# A nanobody against ribosomal protein eS17

The surface this nanobody covers is made of helices and adjoining loops, where methionine, phenylalanine, leucine and valine side chains lie alongside lysines. It belongs to the small ribosomal subunit protein eS17 of Thermoplasma acidophilum.

Target sequence: MGSIRPFNVKRTAEELADKFPNVFGDKFEENKKKLEKMMPDVSKRTINMIAGYITRYAVKKKEKAKREIEENSLN

Starting nanobody (VHH) sequence: EVQLLESGGGEVQPGGSLRLSCAASGFTFSIYVMSWYRQAPGKQREWVSVITTDGTTYYAESVKGRFTISRDNAKNTLYLQMSSLRAEDTAVYYCVRVDFRISGGYLTIETYWGQGTLVTVKP

All structures and binding effects here are inferred by computation, not observed. Numbering runs sequentially along each chain rather than following an antibody scheme.

At the start, the binder's framework meets the target around Lys19 to Val23, its CDR2 loop reaches target Lys34, Lys37 and Met38, and its CDR3 loop extends from target Met38 and Met39 to Thr12. Each trial makes a substitution in the template, meaning the best design so far.

## CDR3 and the target's methionines

Trial 1 is F100L, which is predicted to be strongly detrimental for binding. The binder's Phe100 rests against target Phe20, Met38 and Met39. Leucine keeps the methionines but touches target Leu16 instead of Phe20, and the backbone of binder Leu107 loses its hydrogen bond to target Thr12. A broad ring may fill this hydrophobic site and support the loop better than a smaller, branched chain. Phe100 stays.

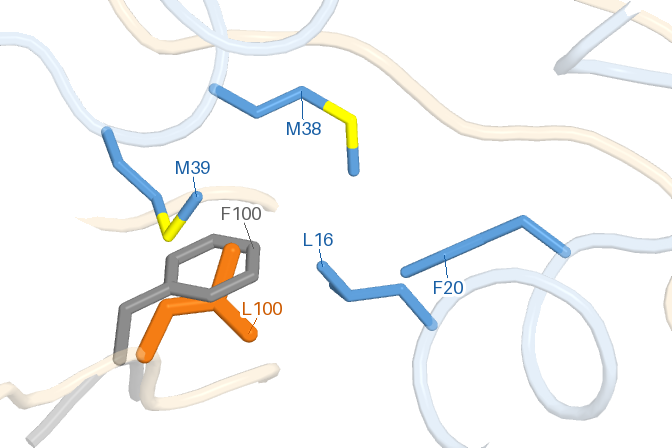
F100L with target Leu16, Phe20, Met38 and Met39, showing the old side chain in gray, the new one in orange and the target's residues in blue. Throughout, dashed lines are the polar contacts of just the one model drawn; the discussion ignores those that don't recur across predictions.

With S103G, in trial 2, the modelled association seems to hold. Neither serine nor glycine makes a lasting contact from this CDR3 position. The neighbouring binder Gly104 gains a backbone hydrogen bond to target Arg5, without evident benefit, and the template is unchanged.

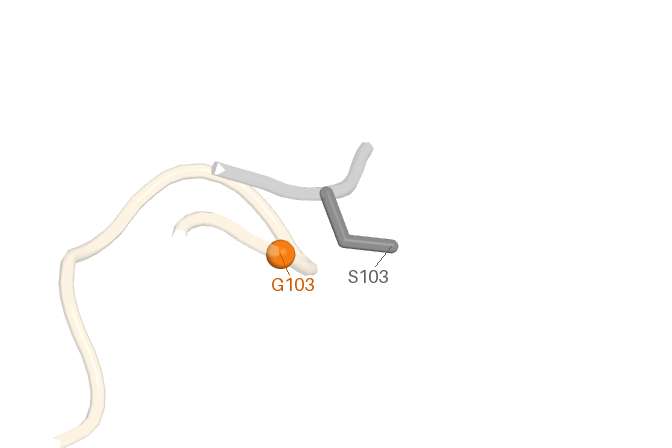
S103G, with no target residue near enough to be drawn.

## Around target Lys37 and Lys19

The D54A mutant of trial 3 is expected to bind more avidly than the template. Asp54, in CDR2, forms a salt bridge with target Lys37, whereas alanine has no stable partner. Elsewhere, binder Val50 gains contact with target Met38, and CDR3 picks up target Gly2 and Arg5.

A salt bridge is not automatically an asset, since both charges must shed some water to form it. This one may not repay that cost, although the gain could also come from the other contacts. D54A enters the template.

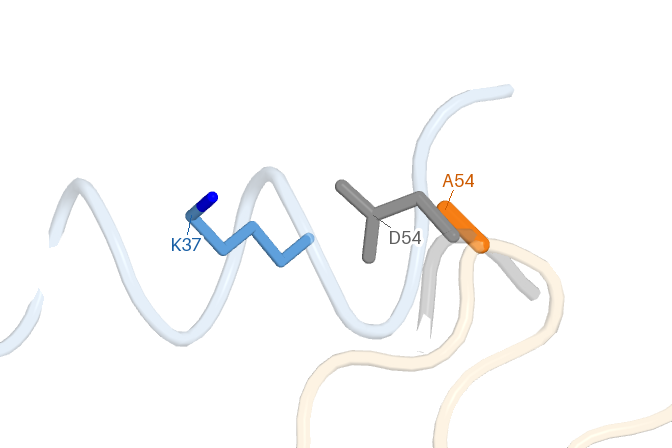
D54A beside target Lys37.

Trial 4 makes T52F, which is computed to be highly detrimental. The binder's Thr52, also in CDR2, lies against target Lys37 and Met38. With phenylalanine there, the complex has no reliably predicted arrangement, so new contacts cannot be read. The ring may be too bulky for the space, and threonine is kept.

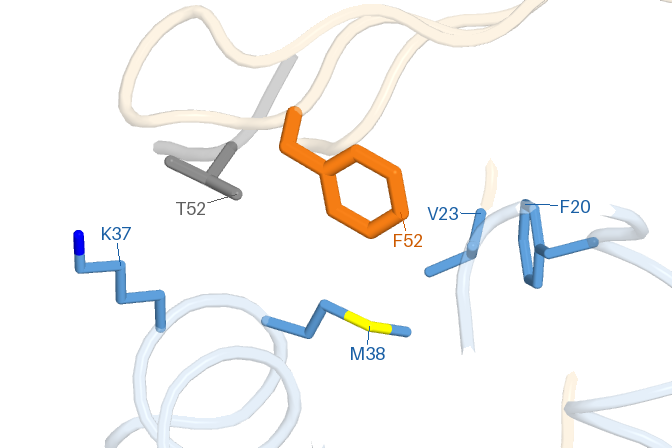
T52F with target Phe20, Val23, Lys37 and Met38.

With T111D, in trial 5, the predicted association improves slightly. Thr111 in CDR3 only grazes target Lys19, while aspartate forms a salt bridge with it. Nearby, binder Val98 moves its contact from target Phe20 to Lys19. The charge pair plausibly supplies the small gain, and the contrast with binder position 54 suggests that a salt bridge's value depends on its setting. The template becomes D54A+T111D.

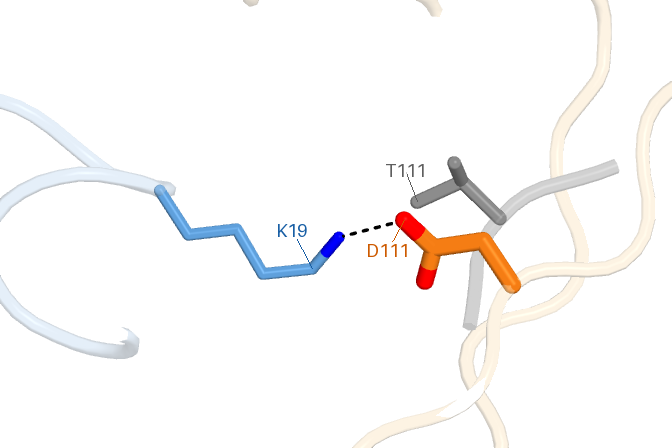
T111D beside target Lys19.

Trial 6 repeats T52F on this updated template, and the mutant is predicted to bind less avidly. This time the ring can be placed, touching target Lys37 and Met38 as threonine does. However, binder Val33 and Tyr58 lose target Met38, and binder Thr56 loses target Lys37. That fits the idea of a bulky residue disturbing its neighbours, with new contacts at target Asn22 failing to compensate. Thr52 remains.

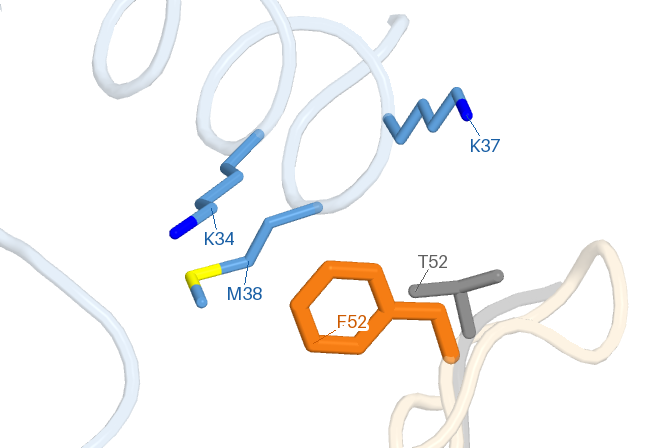
T52F with target Lys34, Lys37 and Met38.

## From the target's N-terminal loop to the Val23 patch

In trial 7, Y106I is predicted to be neutral for binding. Tyr106 in CDR3 hydrogen-bonds to target Arg5 and leans on both Arg5 and Asn8. Isoleucine retains only Asn8, while binder Ile109 gains target Thr12. The tyrosine's hydrogen bond therefore appears dispensable, but the substitution is not carried forward.

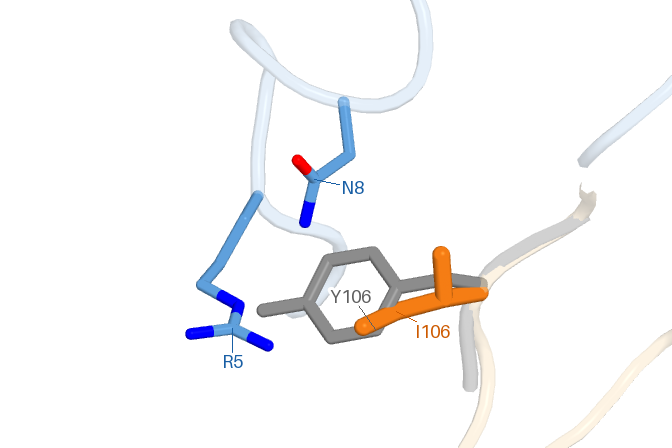
Y106I with target Arg5 and Asn8.

With Y58R, in trial 8, the computed association deteriorates sharply. Tyr58 in CDR2 lies across target Val23, Lys34 and Met38, and the arginine variant yields no trustworthy placement on the target. A likely reason is that it removes a ring from a largely nonpolar patch while bringing positive charge near a lysine. The template is unchanged.

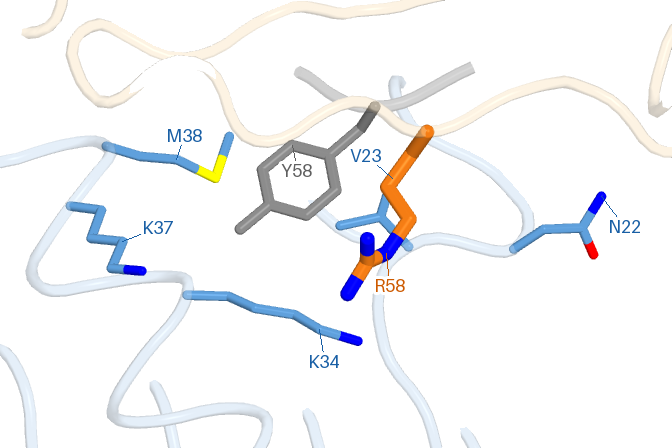
Y58R with target Asn22, Val23, Lys34, Lys37 and Met38.

The V98A mutant of trial 9 is expected to bind far less avidly than the template. Val98, at the base of CDR3, sits against target Lys19, which alanine scarcely reaches. The binder also shifts on the target, and its Thr52 loses target Lys37 and Met38. Valine's branched side chain may act as a spacer that sets how the whole nanobody sits. It is retained.

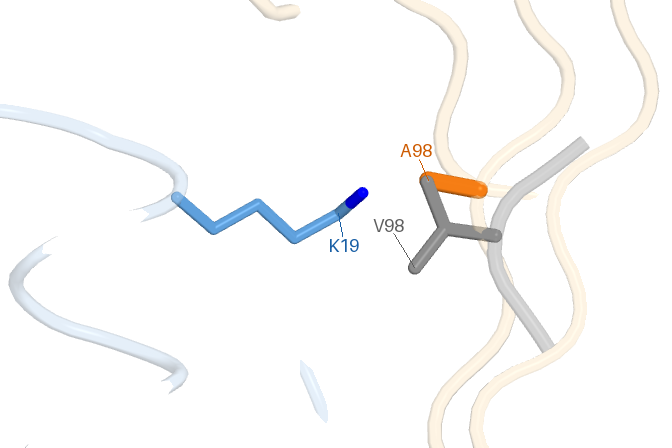
V98A beside target Lys19.

Trial 10 makes Y58W, which is predicted to be beneficial for binding. Tryptophan meets the same target residues as tyrosine, namely Val23, Lys34 and Met38, while binder Thr52 gives up its contact with Met38. Since no new partner appears, the larger ring system presumably covers the existing patch more fully. The template becomes D54A+T111D+Y58W.

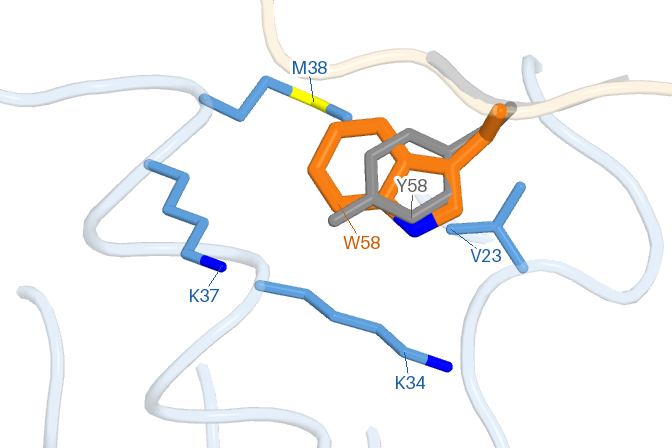
Y58W with target Val23, Lys34, Lys37 and Met38.

## Side chains around target Met38

With F100M, in trial 11, the modelled association seems to deteriorate. In this template the binder's Phe100 touches target Leu16, Met38 and Met39, and methionine does too. Further along CDR3, though, Leu107 loses target Met39 and Ile109 loses target Lys19. Taken with F100L, this suggests that hydrophobicity alone is insufficient and that the flat, rigid ring matters. Phe100 is kept.

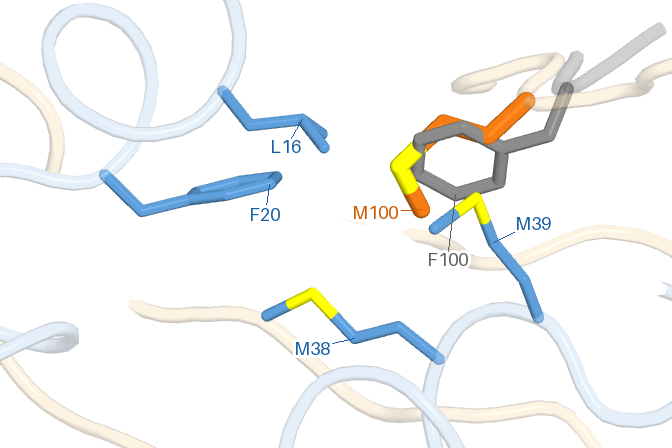
F100M with target Leu16, Phe20, Met38 and Met39.

The W58F mutant of trial 12 is predicted to bind less avidly than the template. Phenylalanine still reaches target Val23, Lys34 and Met38, but among other changes the binder's framework Tyr37 loses its hydrogen bond to the backbone of target Lys19. Both tyrosine and phenylalanine fall short of tryptophan, which points to ring area as the useful property. Trp58 stays.

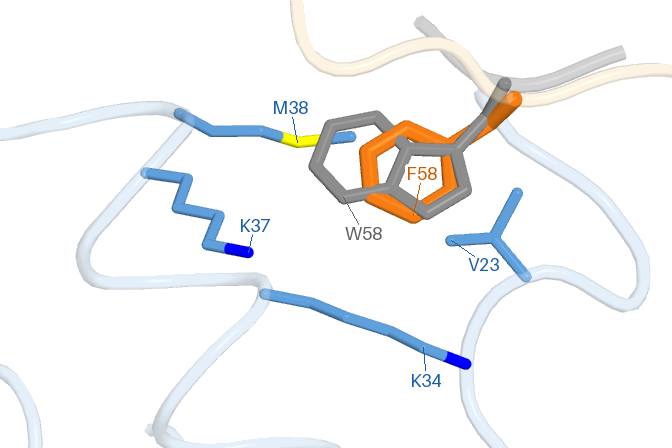
W58F with target Val23, Lys34, Lys37 and Met38.

## The middle of CDR3

In trial 13, G104L is computed to be neutral. Like the binder's glycine before it, leucine finds no persistent partner on the target, though the backbone of binder Leu107 gains a hydrogen bond to target Asn8. Hydrophobic bulk seems to add little where it has nothing to cover, and the template keeps Gly104.

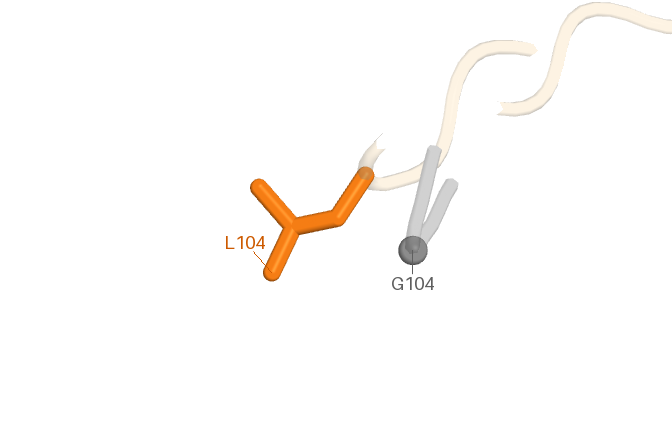
G104L, with no target residue close enough to be shown.

With L107Y, in trial 14, the predicted association weakens. The binder's Leu107 touches target Thr12 and Met39. Tyrosine lies against target Arg5, Phe7 and Thr12, hydrogen-bonds to Arg11 and Glu15, and pairs its backbone with that of Arg5. Yet it leaves Met39, and binder Ile109 loses target Glu15, Leu16 and Lys19. The new interactions apparently do not repay the packing lost along the helix, so Leu107 is retained.

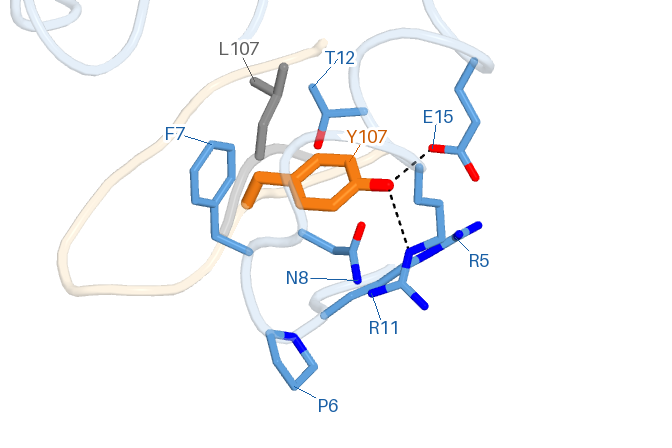
L107Y with target Arg5, Pro6, Phe7, Asn8, Arg11, Thr12 and Glu15.

## The whole interface

The best design overall is D54A+Y58W+T111D. It is predicted to bind far better than the starting nanobody, and its interface is modelled with confidence.

Final sequence: EVQLLESGGGEVQPGGSLRLSCAASGFTFSIYVMSWYRQAPGKQREWVSVITTAGTTWYAESVKGRFTISRDNAKNTLYLQMSSLRAEDTAVYYCVRVDFRISGGYLTIEDYWGQGTLVTVKP

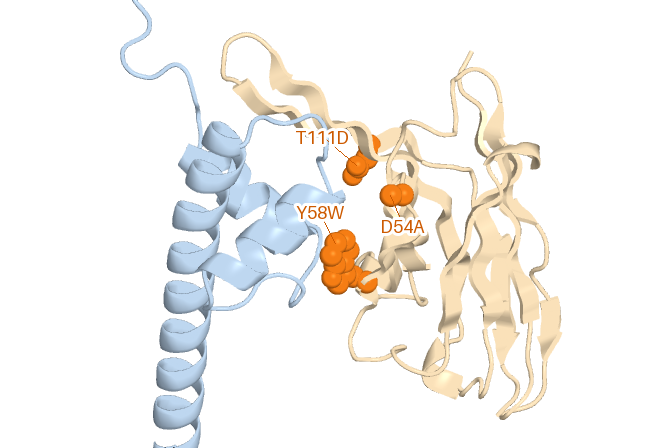
The final complex, with the target in pale blue, the binder in pale orange and the side chains of D54A+Y58W+T111D as orange spheres.

The predictions favor a binder that covers this target's nonpolar surface with well-fitted rings: tryptophan at binder position 58 over target Val23, Lys34 and Met38, and phenylalanine at 100 against target Leu16, Met38 and Met39. Around target Lys19 they favor valine at binder position 98 and, more modestly, aspartate at 111. Leucine suits position 107, apparently by letting binder Ile109 stay against the helix. The binder's Tyr37, Trp47 and Val50 also line the interface, although no trial tests them.

At binder position 54 the predictions prefer alanine to aspartate, and they are indifferent to the substitutions tried at 103, 104 and 106. They argue against a bulky ring at 52 or 107, a positive charge or smaller ring at 58, a shorter side chain at 98, and a nonaromatic one at 100.